# A nanobody against an Exiguobacterium PilZ domain-containing protein

Target sequence: MRYRRQETFRYILPNPRFIPYRLIWEDKELHDGEAQLLNISAHGLKMRCDYLFPLSEGLKVQVKLDLVPLIQPLDLTGHVRHRGQMGSLYDYGIRLESDSDETQQLVTMIKAYARENQ

Starting nanobody: QVQLQESGGGLVQPGGSLRLSCAASGLTFIIEDMSWYRQAPGKERELVATTFRTNPKPQYADSVKGRFTISRDNAKNTVSLQMNSLKPEDTAVYYCNLIVTRDGDYTHYWGQGTQVTVSS

Computed backbone of the complex, before any changes:
Amino acid sequence: MRYRRQETFRYILPNPRFIPYRLIWEDKELHDGEAQLLNISAHGLKMRCDYLFPLSEGLKVQVKLDLVPLIQPLDLTGHVRHRGQMGSLYDYGIRLESDSDETQQLVTMIKAYARENQ
Amino acid sequence: QVQLQESGGGLVQPGGSLRLSCAASGLTFIIEDMSWYRQAPGKERELVATTFRTNPKPQYADSVKGRFTISRDNAKNTVSLQMNSLKPEDTAVYYCNLIVTRDGDYTHYWGQGTQVTVSS
Repeated sequence: MRYRRQETFRYILPNPRFIPYRLIWEDKELHDGEAQLLNISAHGLKMRCDYLFPLSEGLKVQVKLDLVPLIQPLDLTGHVRHRGQMGSLYDYGIRLESDSDETQQLVTMIKAYARENQ
Repeated sequence: QVQLQESGGGLVQPGGSLRLSCAASGLTFIIEDMSWYRQAPGKERELVATTFRTNPKPQYADSVKGRFTISRDNAKNTVSLQMNSLKPEDTAVYYCNLIVTRDGDYTHYWGQGTQVTVSS
């Protein structure tokens, strides 16, 4: 049985967009880098990068979304729900831990970005 | 029916060495990550070392780099931890952890733990 993330209301980015991320284990930063954002929704995202994330219990992934110049950047935290290998790169499905305010800000950002990139 | 058997713990003097081993039986899924964790009395459990199925380079906690070496044998579903230059602060119960893909999700299996005590 293959791991599969259940997806609803996903925006698939038509062009590459890179976002910064940090890996955090038990409040310690293990690594930081940039990942290609592949899709995003109110509750999760998929991204691609060249670093192998351990599936350790307690690992958190923080991303910074700065997709629309007139909207304040968002720092969001989530957990890895899927890790796949794509050649020398890795795809990560992330479930976000956002509260209701962060979720609304994210939805606003996604809608604005989608309008500008139609 | 998945069983993890840890071995190799014990009492050792500072500067000594121990080798921990963990073998899995009853497992029919591919193991993604094999890891060692430890927990000292009154402290939170911490990740010590991790191996990966498709990448040969392990990852280590800063506190053990250069002293500990993790290795895995995929044919035997076994993970080992060679611990050299042991210090009193390495005293803890050590647990092996295996992560598999099962039923479309990641499942963790934990060993029962083996005690490592470093004291003079």

The site on this PilZ domain-containing protein comprised a loop from Tyr51 to Glu57, strand residues Val80 to Arg83, Gln85 and Tyr90, and a patch around Trp25, Glu26 and Lys28. The nanobody's three binding loops (CDRs) met the first two regions, while its framework residues Tyr37 and Leu47 rested against target Trp25.

Nothing here was measured: the structures were computed, and every statement about binding was inferred from them. Numbering is sequential along each chain rather than by an antibody scheme. All swaps were in the nanobody, each variant being built on and compared with the incumbent, the best design up to that point.

## CDR2 beside target Tyr90

Thr54Ile made predicted binding stronger. The threonine had hydrogen-bonded to target Gln85, whereas isoleucine lay against Leu52, Arg83 and Tyr90. A leucine, an aromatic ring and an arginine's hydrocarbon stem offer considerable nonpolar surface, which probably repaid the lost bond. Binder His108 also gained contact with target Ser56, and binder Trp110 a hydrogen bond to Glu57. This variant became the incumbent.

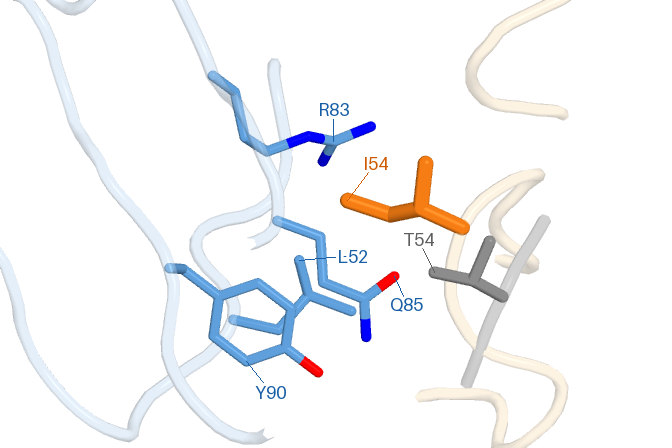
Thr54Ile with target Leu52, Arg83, Gln85 and Tyr90, showing the old side chain in gray, the new one in orange and target residues in blue. The close-ups each come from a single predicted structure, whose polar contacts are dashed; only those that persist from model to model count as bonds in the text.

## CDR3 and CDR1 around target Leu55 and Arg81

With Ile99Tyr, computed binding went down steeply. The CDR3 isoleucine had touched target Leu55, and the tyrosine variant could not be placed reliably on the target. A long, rigid ring may not fit there.

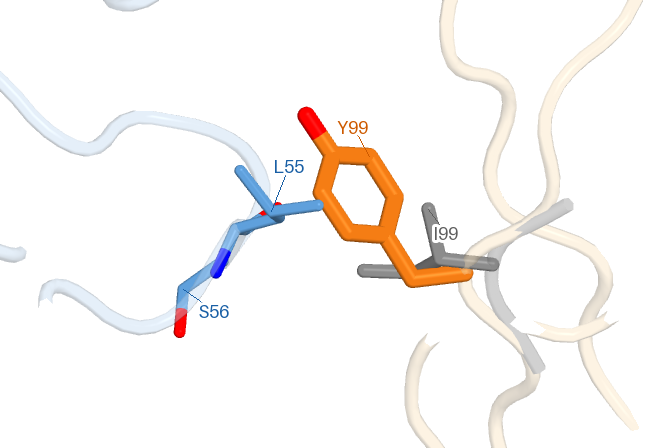
Ile99Tyr laid onto the incumbent's pose, near target Leu55 and Ser56.

Asp105Trp was predicted to bind worse. A salt bridge from this CDR3 position to target Arg81 gave way to tryptophan resting against the same arginine. A bulky, neutral ring seemed to suit this positively charged spot less than an acid did.

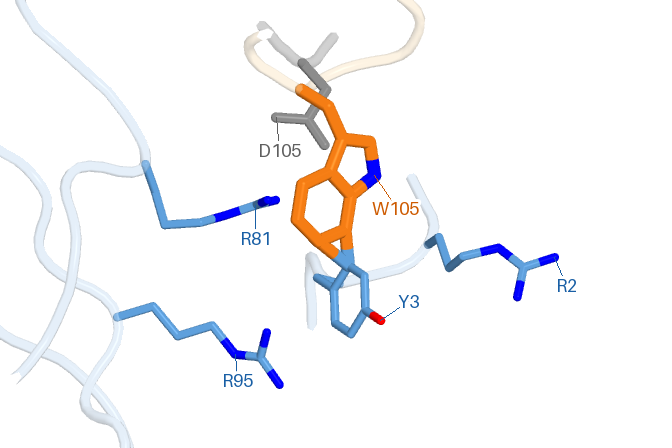
Asp105Trp with target Arg2, Tyr3, Arg81 and Arg95.

Ile99Phe/His108Phe brought a large predicted loss. Beyond the isoleucine's contact with target Leu55, the pair replaced a CDR3 histidine that hydrogen-bonded to the Leu55 backbone and lay along Ser56 and Glu57. No dependable complex emerged, and this variant alone could not separate the two effects.

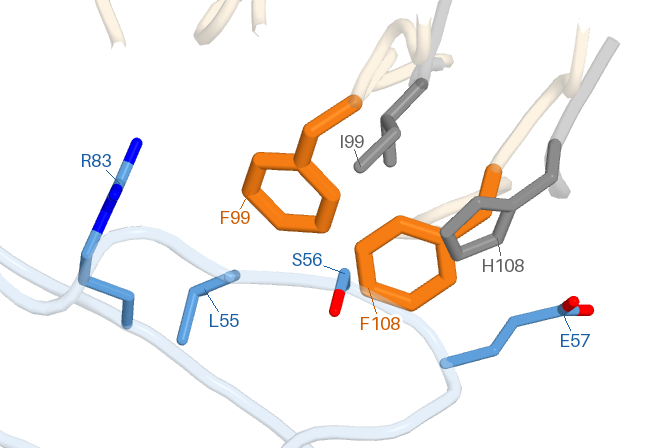
Ile99Phe/His108Phe with target Leu55, Ser56, Glu57 and Arg83.

Predicted binding was much weaker with Asp33Tyr. This CDR1 aspartate had tied the target's loop and strand together, touching Leu55, hydrogen-bonding to its backbone and forming a salt bridge with Arg83. Tyrosine added bulk and removed the charge, and the binding arrangement became uncertain.

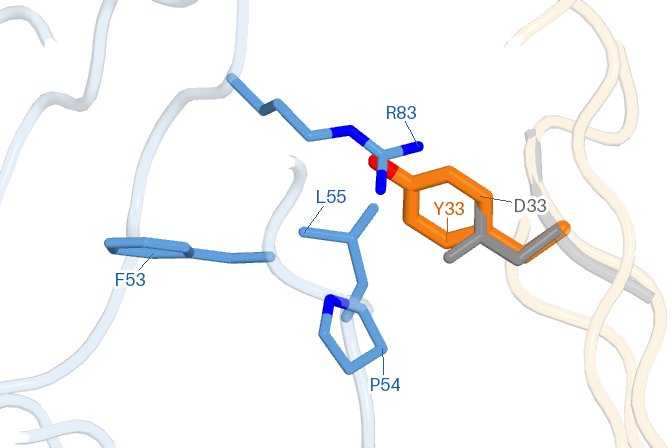
Asp33Tyr laid onto the incumbent's pose, near target Phe53, Pro54, Leu55 and Arg83.

Asp33Val also sent computed binding sharply down, with no trustworthy pose. Valine is close to aspartate in size but can make neither its hydrogen bond nor its salt bridge, suggesting that compactness was not enough.

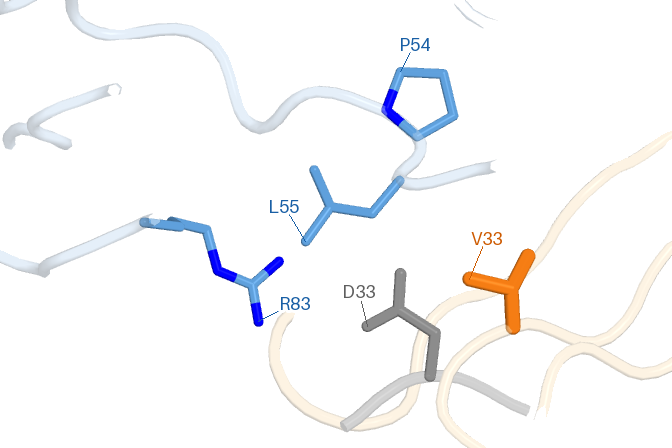
Asp33Val with target Pro54, Leu55 and Arg83.

## The rings along the target loop and strand

Phe52Leu/Tyr106Phe was predicted to bind far worse. Binder Phe52, in CDR2, had covered target Leu52 and Pro54, while Tyr106, in CDR3, had touched Leu55 and hydrogen-bonded to the Arg83 backbone. The model could not settle on a complex. Losing the ring at 52, the hydroxyl at 106 or both could have been responsible.

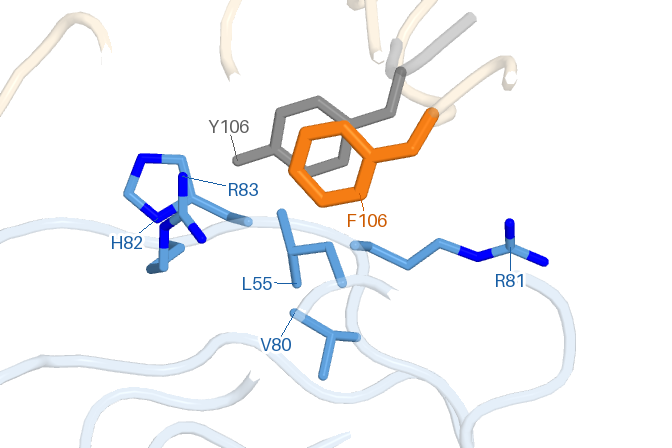
Tyr106Phe with target Leu55, Val80, Arg81, His82 and Arg83.

His108Phe on its own produced a large predicted loss and no reliable placement. Phenylalanine lacks the ring nitrogens that let histidine bond to the target Leu55 backbone, and probably suited polar Ser56 and Glu57 poorly. The earlier double variant therefore said little about Phe99.

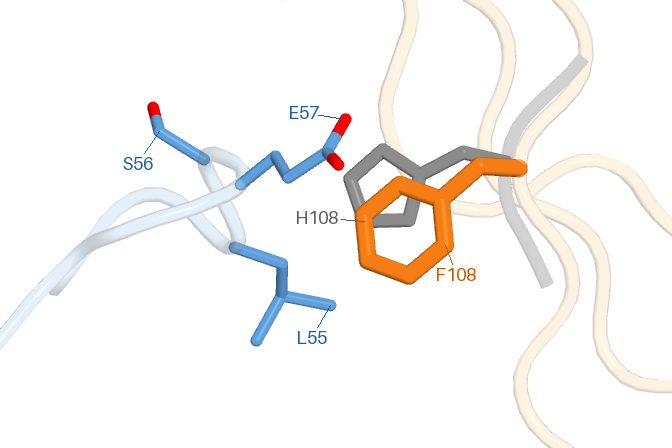
His108Phe laid onto the incumbent's pose, near target Leu55, Ser56 and Glu57.

For Phe52Tyr/Tyr106Asn, predicted binding was much weaker and the pose unresolved. The pair added a hydroxyl to the ring facing target Leu52 and Pro54, and removed the ring beside Leu55. Binder position 52 was never changed alone, so its own tolerance remained unknown.

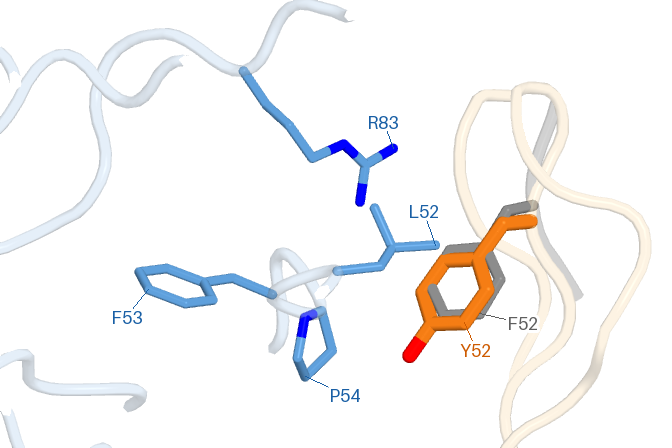
Phe52Tyr with target Leu52, Phe53, Pro54 and Arg83.

Asp105Glu left computed binding about level, and the incumbent stayed. The longer acid made no lasting target contact, so the salt bridge to Arg81 appeared dispensable. The earlier cost of tryptophan more likely reflected its bulk or the removal of a nearby negative charge.

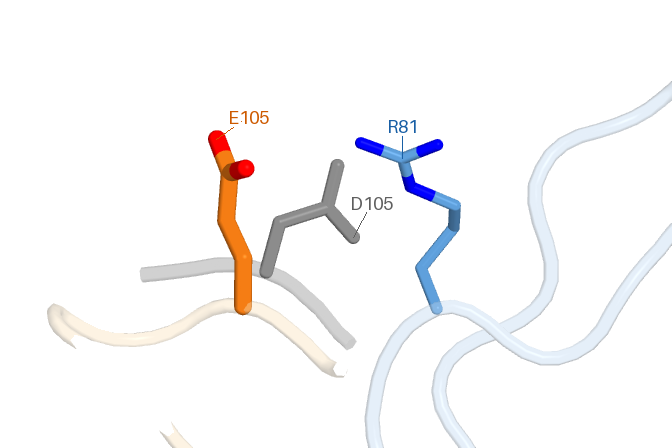
Asp105Glu with target Arg81.

Computed binding fell a long way with Tyr106Gln, which yielded no convincing complex. Glutamine can form hydrogen bonds, but it presumably lacked the reach and flat surface to meet both the target Arg83 backbone and Leu55. This showed that a change at 106 alone could cause a large predicted loss.

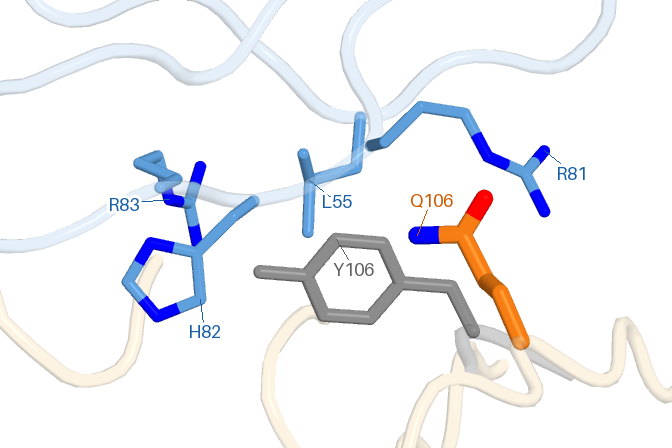
Tyr106Gln laid onto the incumbent's pose, near target Leu55, Arg81, His82 and Arg83.

## CDR2 and CDR1 near target Leu52 and Arg83

Asn55Ile was predicted to bind much worse. The CDR2 asparagine had touched target Leu52 and hydrogen-bonded to Tyr90, and the variant had no well-defined pose. Isoleucine cannot make that bond, and its branching may also have strained the binder loop.

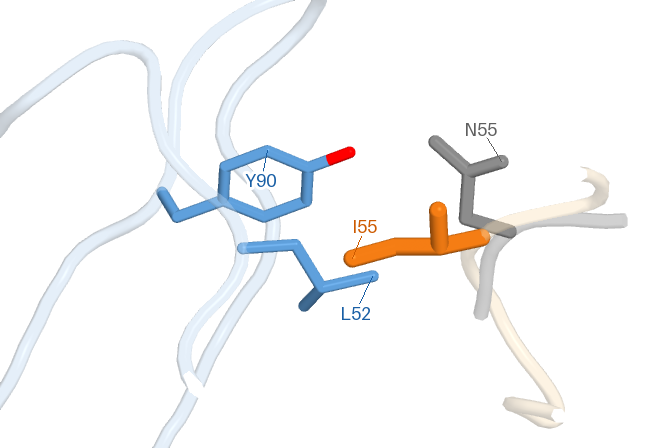
Asn55Ile laid onto the incumbent's pose, near target Leu52 and Tyr90.

A large predicted loss followed Gln59Gly/Tyr106Lys. Glycine removed the CDR2 side chain that hydrogen-bonded to the target Leu52 backbone, and lysine replaced the tyrosine with a positive charge near Arg81 and Arg83. The complex could not be modelled dependably, and neither swap could be singled out.

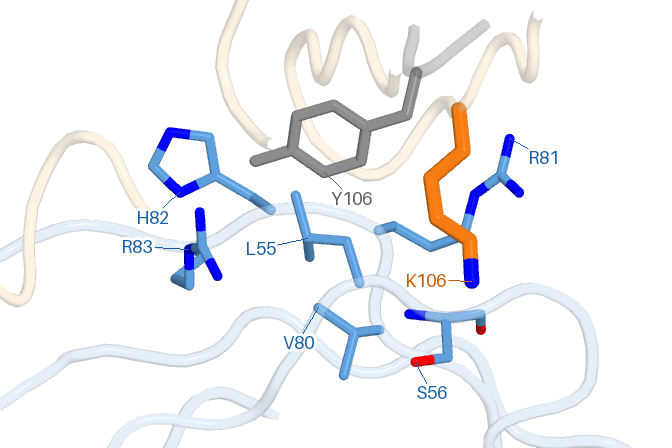
Tyr106Lys laid onto the incumbent's pose, near target Leu55, Ser56, Val80, Arg81, His82 and Arg83.

Glu32Trp made predicted binding far weaker and left the pose in doubt. In the incumbent, this CDR1 glutamate only grazed target Leu55 and Arg83, so its contacts did not explain so large an effect. Crowding or the loss of an acid near Arg83 may have contributed.

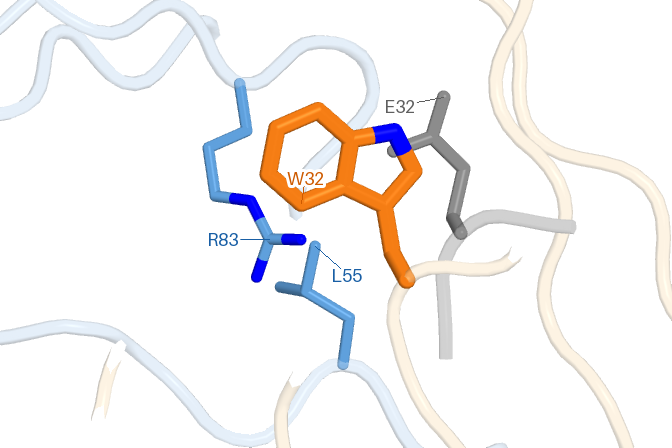
Glu32Trp with target Leu55 and Arg83.

With Pro56Asp/Gln59Arg, computed binding went up. Arg59 kept the hydrogen bond to the target Leu52 backbone and also reached Tyr51, lying against it and hydrogen-bonding to it. Binder position 56, also in CDR2, had no persistent target contact before or after. Elsewhere, binder Glu44 gained a salt bridge with Lys28, and binder Asp33 lost its packing against Leu55. Arginine's reach was a plausible cause, but an effect of Asp56 on loop shape could not be excluded. Both swaps entered the incumbent.

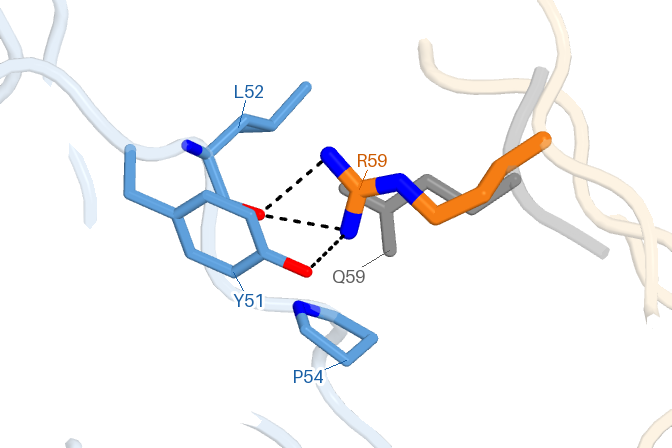
Gln59Arg with target Tyr51, Leu52 and Pro54.

## The Tyr51 to Leu55 stretch of the target

Asp33Glu came with a large predicted loss. It kept the charge that had paired with target Arg83, yet no credible pose was found. Together with the tyrosine and valine results, this suggested that the position needed both aspartate's charge and its short length.

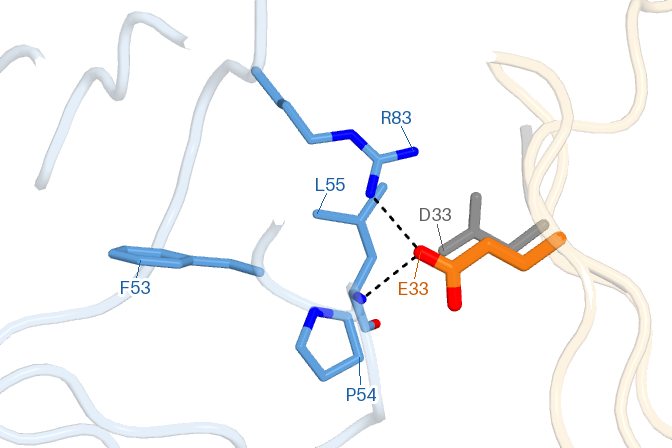
Asp33Glu with target Phe53, Pro54, Leu55 and Arg83.

Ile99Val was predicted to bind better. Valine still touched target Leu55, and binder Asp33 regained its packing against that leucine. Trimming one carbon may have let Leu55 settle more comfortably, consistent with the poor result for tyrosine. The swap was carried forward.

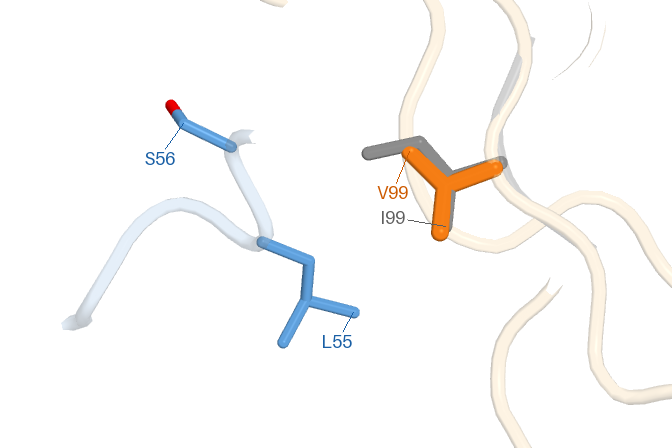
Ile99Val with target Leu55 and Ser56.

Predicted binding was much weaker after Arg59Pro. Proline held no steady contact with the target, giving up the interactions with Tyr51 and the Leu52 backbone. Binder Glu32 also lost contact with Leu55 and binder Ile54 with Arg83, although binder Thr50 gained one with Pro54. Both the missing side chain and proline's backbone constraint may have mattered.

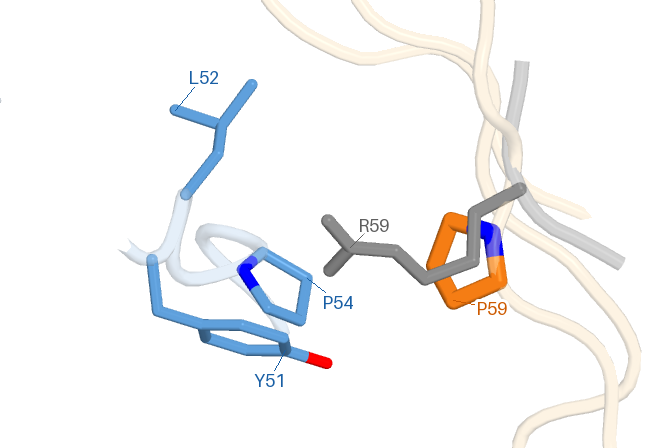
Arg59Pro with target Tyr51, Leu52 and Pro54.

Val99Ala made no appreciable difference to computed binding. Alanine still touched target Leu55, suggesting that a small nonpolar group sufficed. The incumbent kept its valine.

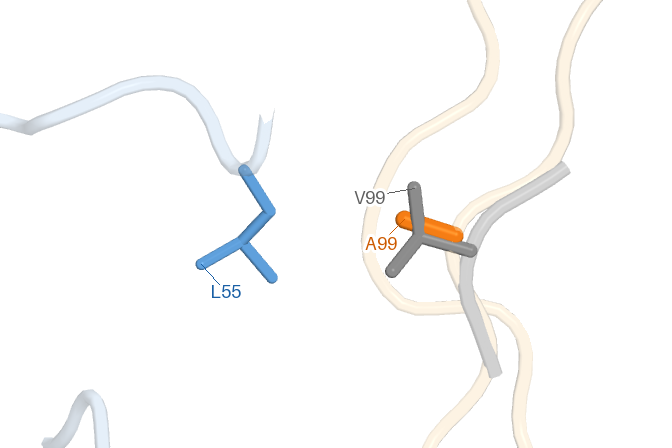
Val99Ala with target Leu55.

## The resulting interface

The best design carried Thr54Ile/Pro56Asp/Gln59Arg/Ile99Val. It was predicted to bind far better than the starting nanobody, with moderate confidence in the modelled interface.

Final nanobody: QVQLQESGGGLVQPGGSLRLSCAASGLTFIIEDMSWYRQAPGKERELVATTFRINDKPRYADSVKGRFTISRDNAKNTVSLQMNSLKPEDTAVYYCNLVVTRDGDYTHYWGQGTQVTVSS

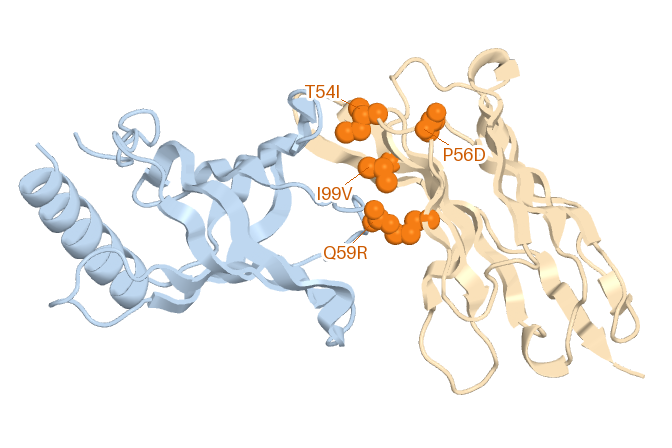
The final complex, with the target in pale blue, the binder in pale orange and side chains that differ from the start as orange spheres.

The predictions favored a close fit around target Leu55 and Arg83. On the binder, that meant aspartate at 33 and tyrosine at 106, each reaching both residues, histidine at 108 to bond to the Leu55 backbone, and a small nonpolar side chain, valine or alanine, at 99. Glutamate at 32 and either acid at 105 were preferred over tryptophan near the target's arginines.

Around target Tyr51, Leu52 and Tyr90, they favored nonpolar isoleucine at binder position 54, hydrogen-bonding asparagine at 55 and arginine at 59, the last introduced only together with Asp56. Binder Phe52 covered Leu52 and Pro54, and binder Tyr37 and Leu47 met Trp25, though none was tested alone. Binder Glu44 ended near the like-charged Glu26, without the Lys28 salt bridge, and was never varied.

The predictions argued against large rings at 32, 99 and 105, proline at 59, changing even the length of Asp33, replacing Tyr106, and trading the hydrogen-bonding side chains at 55 and 108 for purely nonpolar ones.